# Reshaping a nanobody against a bacterial DUF4065 domain-containing protein

The target sequence: MMTNLKLQKLLYYAQGFNLALFNQPLFLEEIKAWQYGPVVEEVYRTYKEYLRGPLPEPEDFNPEVMTLEERELIDEVYSVFGKYTGTILVNLTHQEKPWMDTELNQTITHELMSDYFKSQIIKD

The starting nanobody, numbered sequentially rather than by an antibody scheme: QVQLVESGGGLVQAGGSLRLSCAASGYTRILIPMGWFRQAPGKEREGVAAMNLNNGNTLYADSVKGRFTISRDKGKNTVYLQMDSLKPEDTATYYCAAGDLLSLEPLASQWGQGTQVTVSS

The predicted pose of the binder on its target:
Amino acid sequence: MMTNLKLQKLLYYAQGFNLALFNQPLFLEEIKAWQYGPVVEEVYRTYKEYLRGPLPEPEDFNPEVMTLEERELIDEVYSVFGKYTGTILVNLTHQEKPWMDTELNQTITHELMSDYFKSQIIKD
Amino acid sequence: QVQLVESGGGLVQAGGSLRLSCAASGYTRILIPMGWFRQAPGKEREGVAAMNLNNGNTLYADSVKGRFTISRDKGKNTVYLQMDSLKPEDTATYYCAAGDLLSLEPLASQWGQGTQVTVSS
């Protein structure tokens, strides 16, 4: 079940891994360090009327707009993190340097995300 | 879906050692938290050891501290359980687990099929 809280955390992971793997952002919207973890504020506002309930099919993630590599990354992030509830994802993000090293309500920088997420990918 | 494949189980005399291995197979470039659980006949599955990816901290059940060591291949989803000074009480099916293992909870994770460890006196 996809909720607004869960969507925000999955977007954060997708952006972090995209920066780590491809050295480019997946999206341009800023991610803020909220009390409940990283949030893409612009996306959060889009879906806030659903609170903790299920979200409709998101138009912002139209597969035809994305490259094959981006779609594969999103699918991979979902396969690993999509089994967790939003609450569990909040707890995980609270233990990760990008959120920990950003003051509340400030932007989590691409540098912080790239540095952390490079340590979270398989290395040959 | 990620698949977990355990190996290294077998029959060993008390006081001996075994090394269990677990590899996550399937498509993923992402490191996942991994750990070990075990289940003896007629008992509930219990946590044995887990490793936190964020800080590398390990958790052990009190019954195995000082005898078992969890480790991982750097940069890979492969973990090991080095089991030394084995006792008959360690006889169980050992399961590799992946996911949220912070509390050694038996219900938090995806599981392998298990590998049997039998310790004879």

The site is largely helical. The binder's CDR1 loop lies against target Phe17, Glu76 and Val80 and pairs its backbone with target Gln120 and Ile122. CDR2 reaches target Tyr116, and CDR3 meets target Tyr84.

All structures and binding outcomes here are computed, not measured. Each step modifies the running best, initially the starting nanobody.

## Step 1: R29F+D100F

Binder Arg29 forms a salt bridge with target Glu76, and binder Asp100 rests on target Tyr84.

Q: Assume R29F+D100F is introduced. Is binding predicted to drop?

A: Yes, sharply. No reliable bound structure emerges. Losing the salt bridge may hurt, but the two replacements cannot be judged separately.

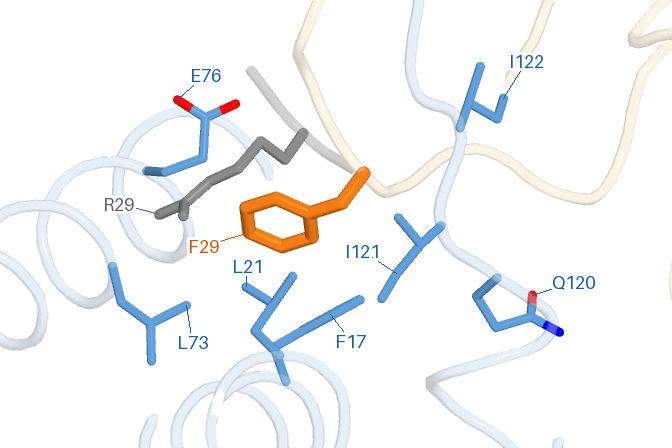
R29F near target Leu21 and Glu76, with the old side chain gray, the new one orange and target residues blue. Dashes in these pictures mark polar contacts in a single prediction; the description keeps to bonds found in a majority of the models.

## Step 2: I30R+L102E

Binder Ile30 nestles among target Phe17, Val77, Val80 and Phe81, while binder Leu102 grazes target Gln95.

Q: Does I30R+L102E make the binder stick better in the predictions?

A: No, predicted binding is far worse. The binder's placement becomes uncertain, plausibly because arginine brings a charge into a hydrophobic patch.

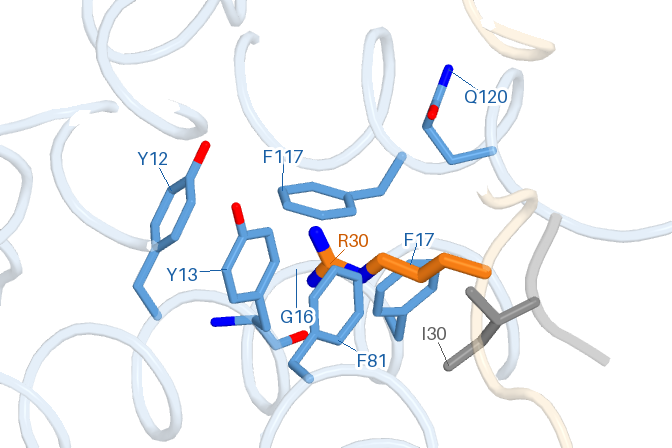
I30R laid onto the earlier pose, near target Phe17 and Phe81.

## Step 3: T28I+L31F

Binder Thr28 hydrogen-bonds to target Glu76, and binder Leu31 lies along target Gln120, Ile121 and Ile122.

Q: Would T28I+L31F be expected to bind less well than the running best?

A: Yes, much less well. The new contacts are unresolved. Isoleucine lacks threonine's hydroxyl, and phenylalanine may fit leucine's space poorly.

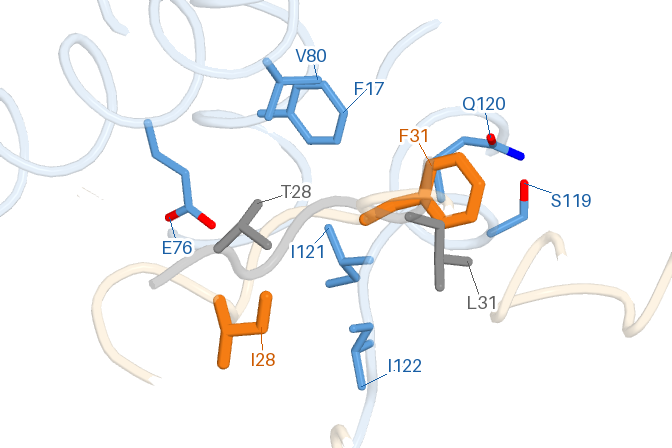
T28I+L31F with target Glu76, Gln120 and Ile121.

## Step 4: Y27F+L31D

Binder Tyr27 only brushes target Glu76, whereas binder Leu31 sits against target Ile121 and its neighbors.

Q: Hypothetically, would Y27F+L31D make predicted binding worse or better?

A: Far worse. No dependable complex results. Aspartate is probably a poor substitute for leucine beside the target's nonpolar isoleucines.

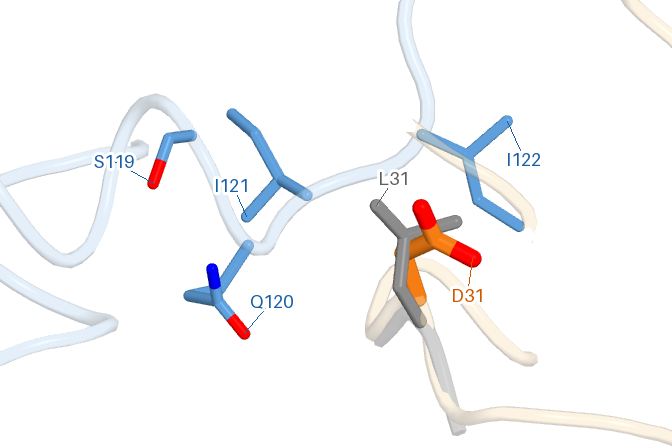
L31D beside target Gln120, Ile121 and Ile122.

## Step 5: G99N+Q110P

In CDR3, binder Gly99 and Gln110 lightly touch target Tyr84 and Lys83, respectively.

Q: Is G99N+Q110P predicted to improve on the running best?

A: Yes, and it becomes the running best. Neither new residue keeps a consistent target contact. Elsewhere, binder Asn54 gains a hydrogen bond to target Gln120, and binder Ala98 and Leu102 settle against target Tyr84 and Gln95, respectively. Removing glycine and adding proline both restrict a backbone, so the benefit may come through loop shape.

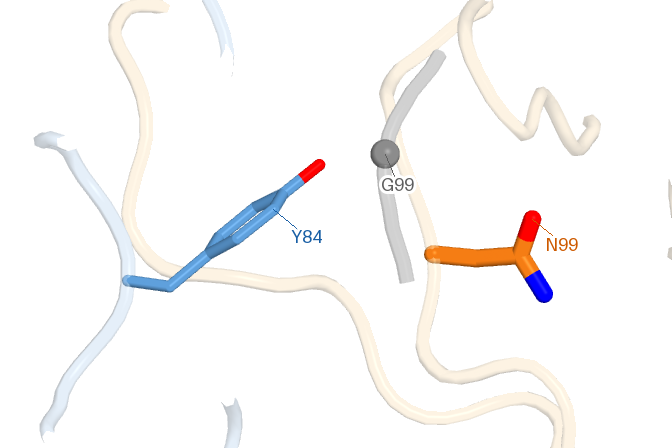
G99N with target Tyr84.

## Step 6: Y27L+T28S

Binder Tyr27 skims target Glu76, while binder Thr28 both presses against it and hydrogen-bonds to it.

Q: True or false: relative to the running best, Y27L+T28S is predicted to favor binding.

A: True, and both replacements carry forward. Binder Ser28 keeps the hydrogen bond, Leu27 remains peripheral, and the Ile30 backbone gains a bond to target Glu76. CDR3 loses some packing on target Tyr84 and Ile88. Smaller side chains may let CDR1 seat more comfortably.

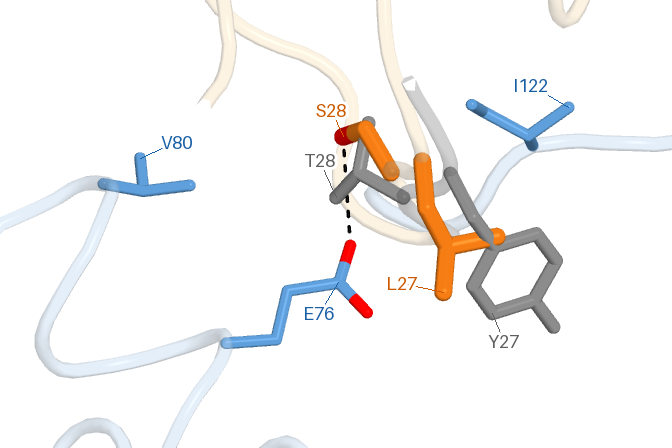
Y27L+T28S near target Glu76 and Val80.

## Step 7: L31M+N54P

Binder Leu31 lines target Gln120 through Ile122, and binder Asn54 hydrogen-bonds to target Ser119 and Gln120.

Q: Suppose L31M+N54P is introduced. Is binding predicted to fall?

A: Yes, steeply. The binder has no convincing placement. Proline cannot reproduce asparagine's hydrogen bonds and may distort CDR2, though methionine could also contribute.

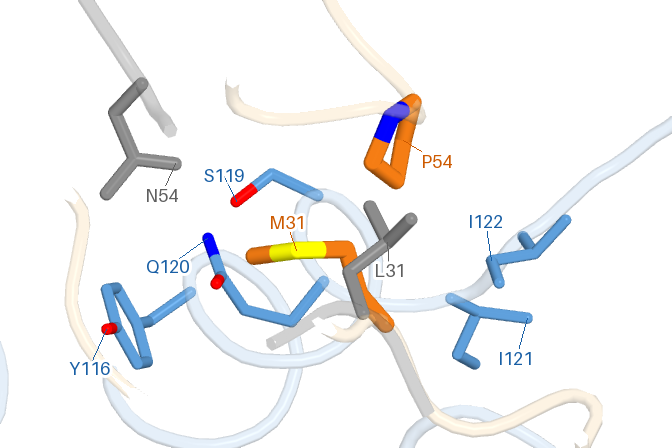
L31M+N54P with target Ser119, Gln120 and Ile121.

## Step 8: L53N+N54S

Binder Leu53 just reaches target Gln120, a hydrogen-bond partner of binder Asn54.

Q: Is L53N+N54S expected to make the binder stick better?

A: No, predicted binding stays roughly level, and the running best stands. The backbone of binder Asn53 bonds to target Gln120, while binder Ser54 touches and bonds to target Tyr116. This looks like an even trade of polar contacts.

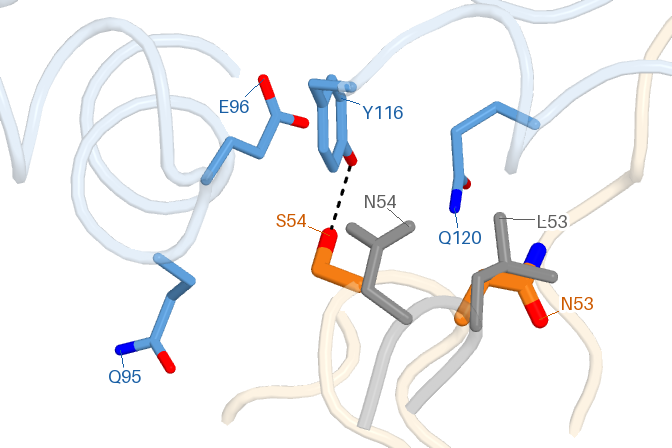
L53N+N54S near target Tyr116 and Gln120, with the old binder laid onto the new pose.

## Step 9: L31F+L107K

Binder Leu31 adjoins target Ile121, and binder Leu107 leans on target Tyr84 and Leu92.

Q: Would L31F+L107K be predicted to bind less well than the running best?

A: Yes, far less well. As with the earlier L31F variant, no trustworthy structure emerges. Ring bulk may be responsible, as may lysine's charge on a nonpolar surface.

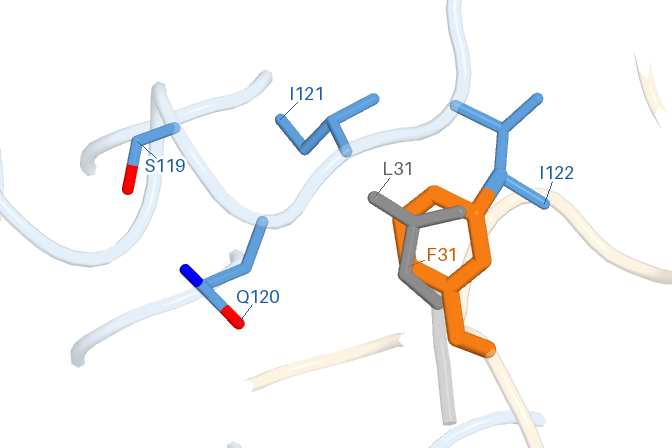
L31F beside target Gln120, Ile121 and Ile122.

## Step 10: I30Y+A98M

Binder Ile30 fits against target Phe17, Val77 and Val80, while binder Ala98 hardly meets target Tyr84.

Q: Would I30Y+A98M make modelled binding worse or better?

A: Much worse. The bound arrangement is uncertain. Both replacements add bulk, and tyrosine may be too large and polar for isoleucine's niche.

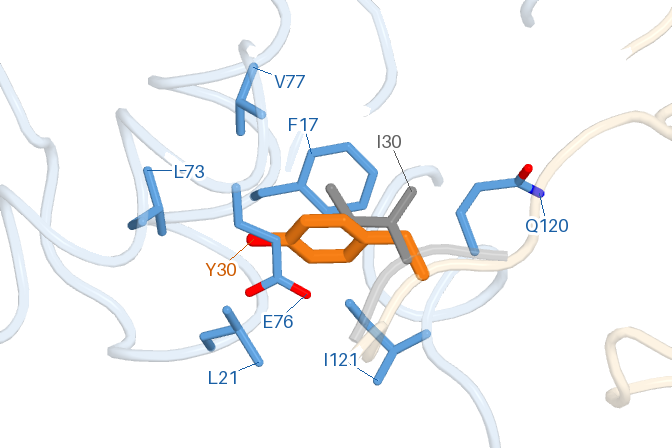
I30Y among target Phe17, Leu21 and Val77.

## Step 11: D100I+L107F

Binder Asp100 now makes a backbone hydrogen bond to target Gln95, and binder Leu107 contacts target Tyr84 and Leu92.

Q: Is D100I+L107F a predicted improvement on the running best?

A: No, it is a large setback, with no reliable contacts to inspect. Branched isoleucine might strain the loop, or phenylalanine might crowd the interface.

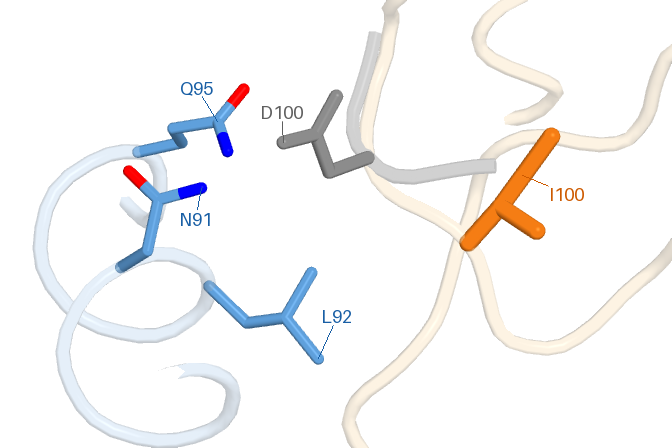
D100I laid onto the earlier pose, near target Asn91, Leu92 and Gln95.

## Step 12: N54T+L101T

Binder Asn54 bonds to target Ser119 and Gln120, while binder Leu101 has no lasting target contact.

Q: True or false: N54T+L101T is expected to favor binding.

A: False; it is predicted to disfavor binding strongly. The complex is poorly defined. The earlier contacts do not explain so large a loss, since serine is tolerated at binder position 54 in step 8.

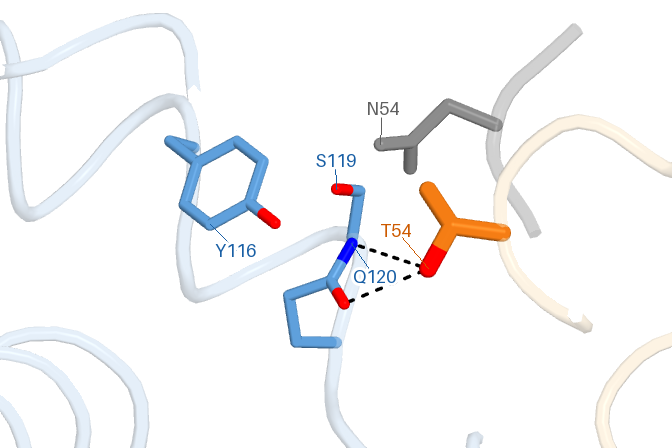
N54T with target Tyr116, Ser119 and Gln120.

## Step 13: L107F+A108T

Binder Leu107 and Ala108 both rest against target Tyr84.

Q: Assume L107F+A108T is introduced. Does predicted binding drop?

A: Yes, greatly. Again an L107F variant lacks a credible bound structure, suggesting limited room here, although that replacement is never tested alone.

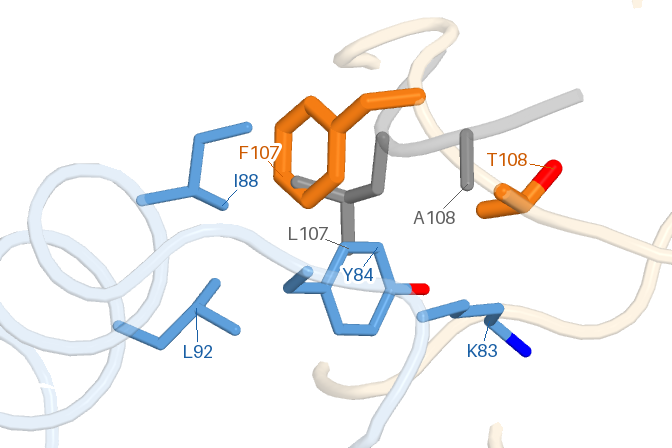
L107F+A108T near target Tyr84, Ile88 and Leu92.

## Step 14: L53T+A108G

Binder Leu53 grazes target Gln120, and binder Ala108 sits against target Tyr84.

Q: Does L53T+A108G give the binder a better predicted grip?

A: No, a worse one. Binder Thr53 stays marginal and Gly108 loses steady contact, although Leu101 picks up target Leu92. Losing alanine's methyl group is a plausible cause.

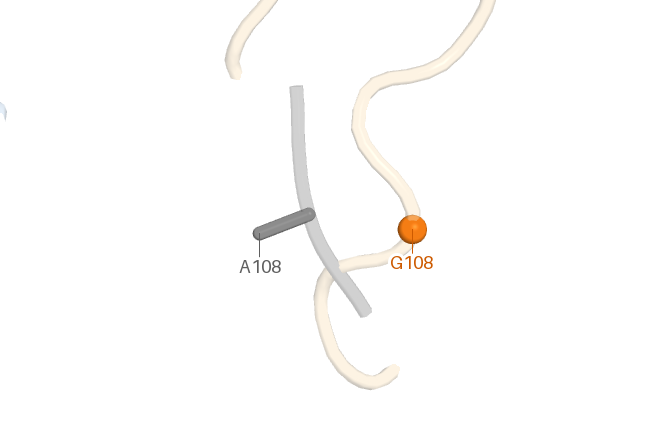
A108G with the old binder laid onto the new pose and no target residue close enough to draw.

## Step 15: R29H+D100F

Binder Arg29 touches target Leu21 and Glu76, now without its initial salt bridge. Binder Asp100 bonds through its backbone to target Gln95.

Q: Would R29H+D100F be expected to bind less well than the running best?

A: No, it is predicted to bind better and becomes the running best. Binder His29 preserves arginine's packing and backbone bonds, while Phe100 spreads across target Val80, Phe81, Tyr84 and Leu92. Binder Leu101 gains target Leu92, but binder Ser28 loses a hydrogen bond to target Glu76 and binder Leu107 leaves target Tyr84.

Covering that hydrophobic patch likely helps. However, D100F also appears in step 1, so its value may depend on binder residue 29 or the intervening replacements.

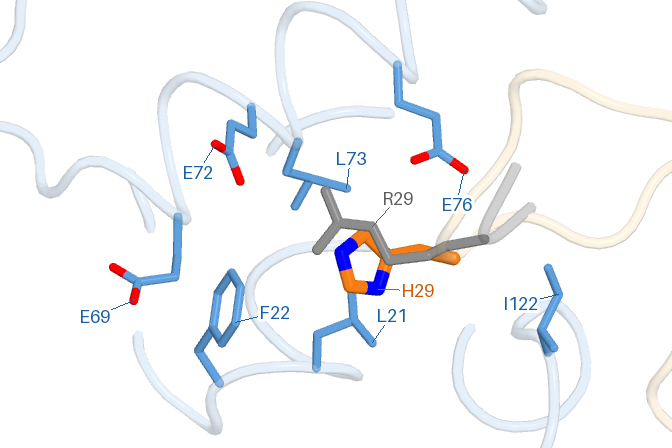
R29H near target Leu21, Leu73 and Glu76.

## Step 16: L31K+L53G

Binder Leu31 still follows target Gln120 through Ile122, and binder Leu53 brushes target Gln120.

Q: Hypothetically, would L31K+L53G make computed binding worse or better?

A: Worse, so neither replacement is kept. Binder Lys31 retains leucine's contacts and adds a bond to the backbone of target Ser119, while binder Gly53 stays peripheral. The contacts do not explain the decline; partly burying a charge or loosening CDR2 might.

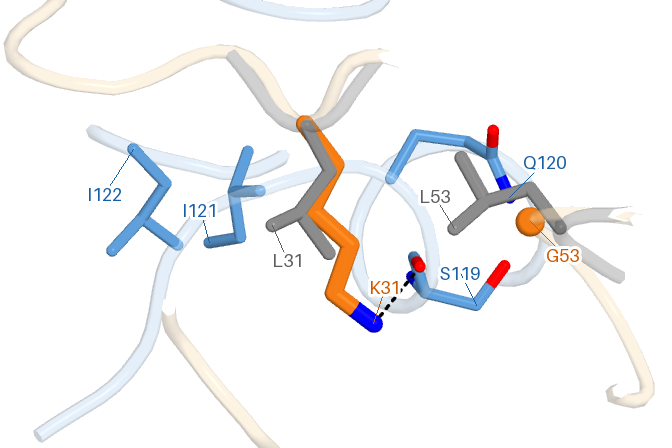
L31K+L53G beside target Ser119, Gln120 and Ile121.

## What this target wants

The overall best combines G99N+Q110P, Y27L+T28S and R29H+D100F. It has a confidently modelled interface and is predicted to bind far better than the start.

Its sequence: QVQLVESGGGLVQAGGSLRLSCAASGLSHILIPMGWFRQAPGKEREGVAAMNLNNGNTLYADSVKGRFTISRDKGKNTVYLQMDSLKPEDTATYYCAANFLLSLEPLASPWGQGTQVTVSS

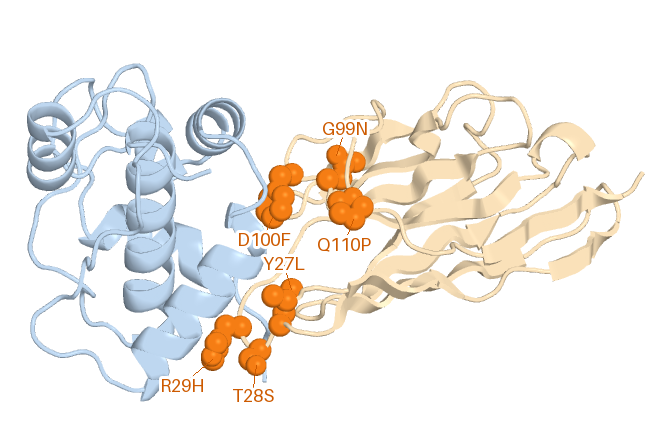
The final complex, with the target pale blue, the binder pale orange and changed side chains as orange spheres.

The predictions favor a CDR1 anchored by aliphatic Ile30 and Leu31, with backbone hydrogen bonds to target Glu76, Gln120 and Ile122. Binder Leu27, Ser28 and His29 suit that arrangement. Binder position 54 accommodates asparagine or serine as a polar partner for target Tyr116 or Gln120. In CDR3, the favored design puts aromatic Phe100 on the patch around target Phe81 and Tyr84, with binder Asn99 and Pro110 possibly shaping the loop.

Because replacements come in pairs, individual blame is tentative. Still, the predictions argue against charged or aromatic side chains at binder positions 30, 31 and 107, proline or threonine at 54, and giving up Ala108.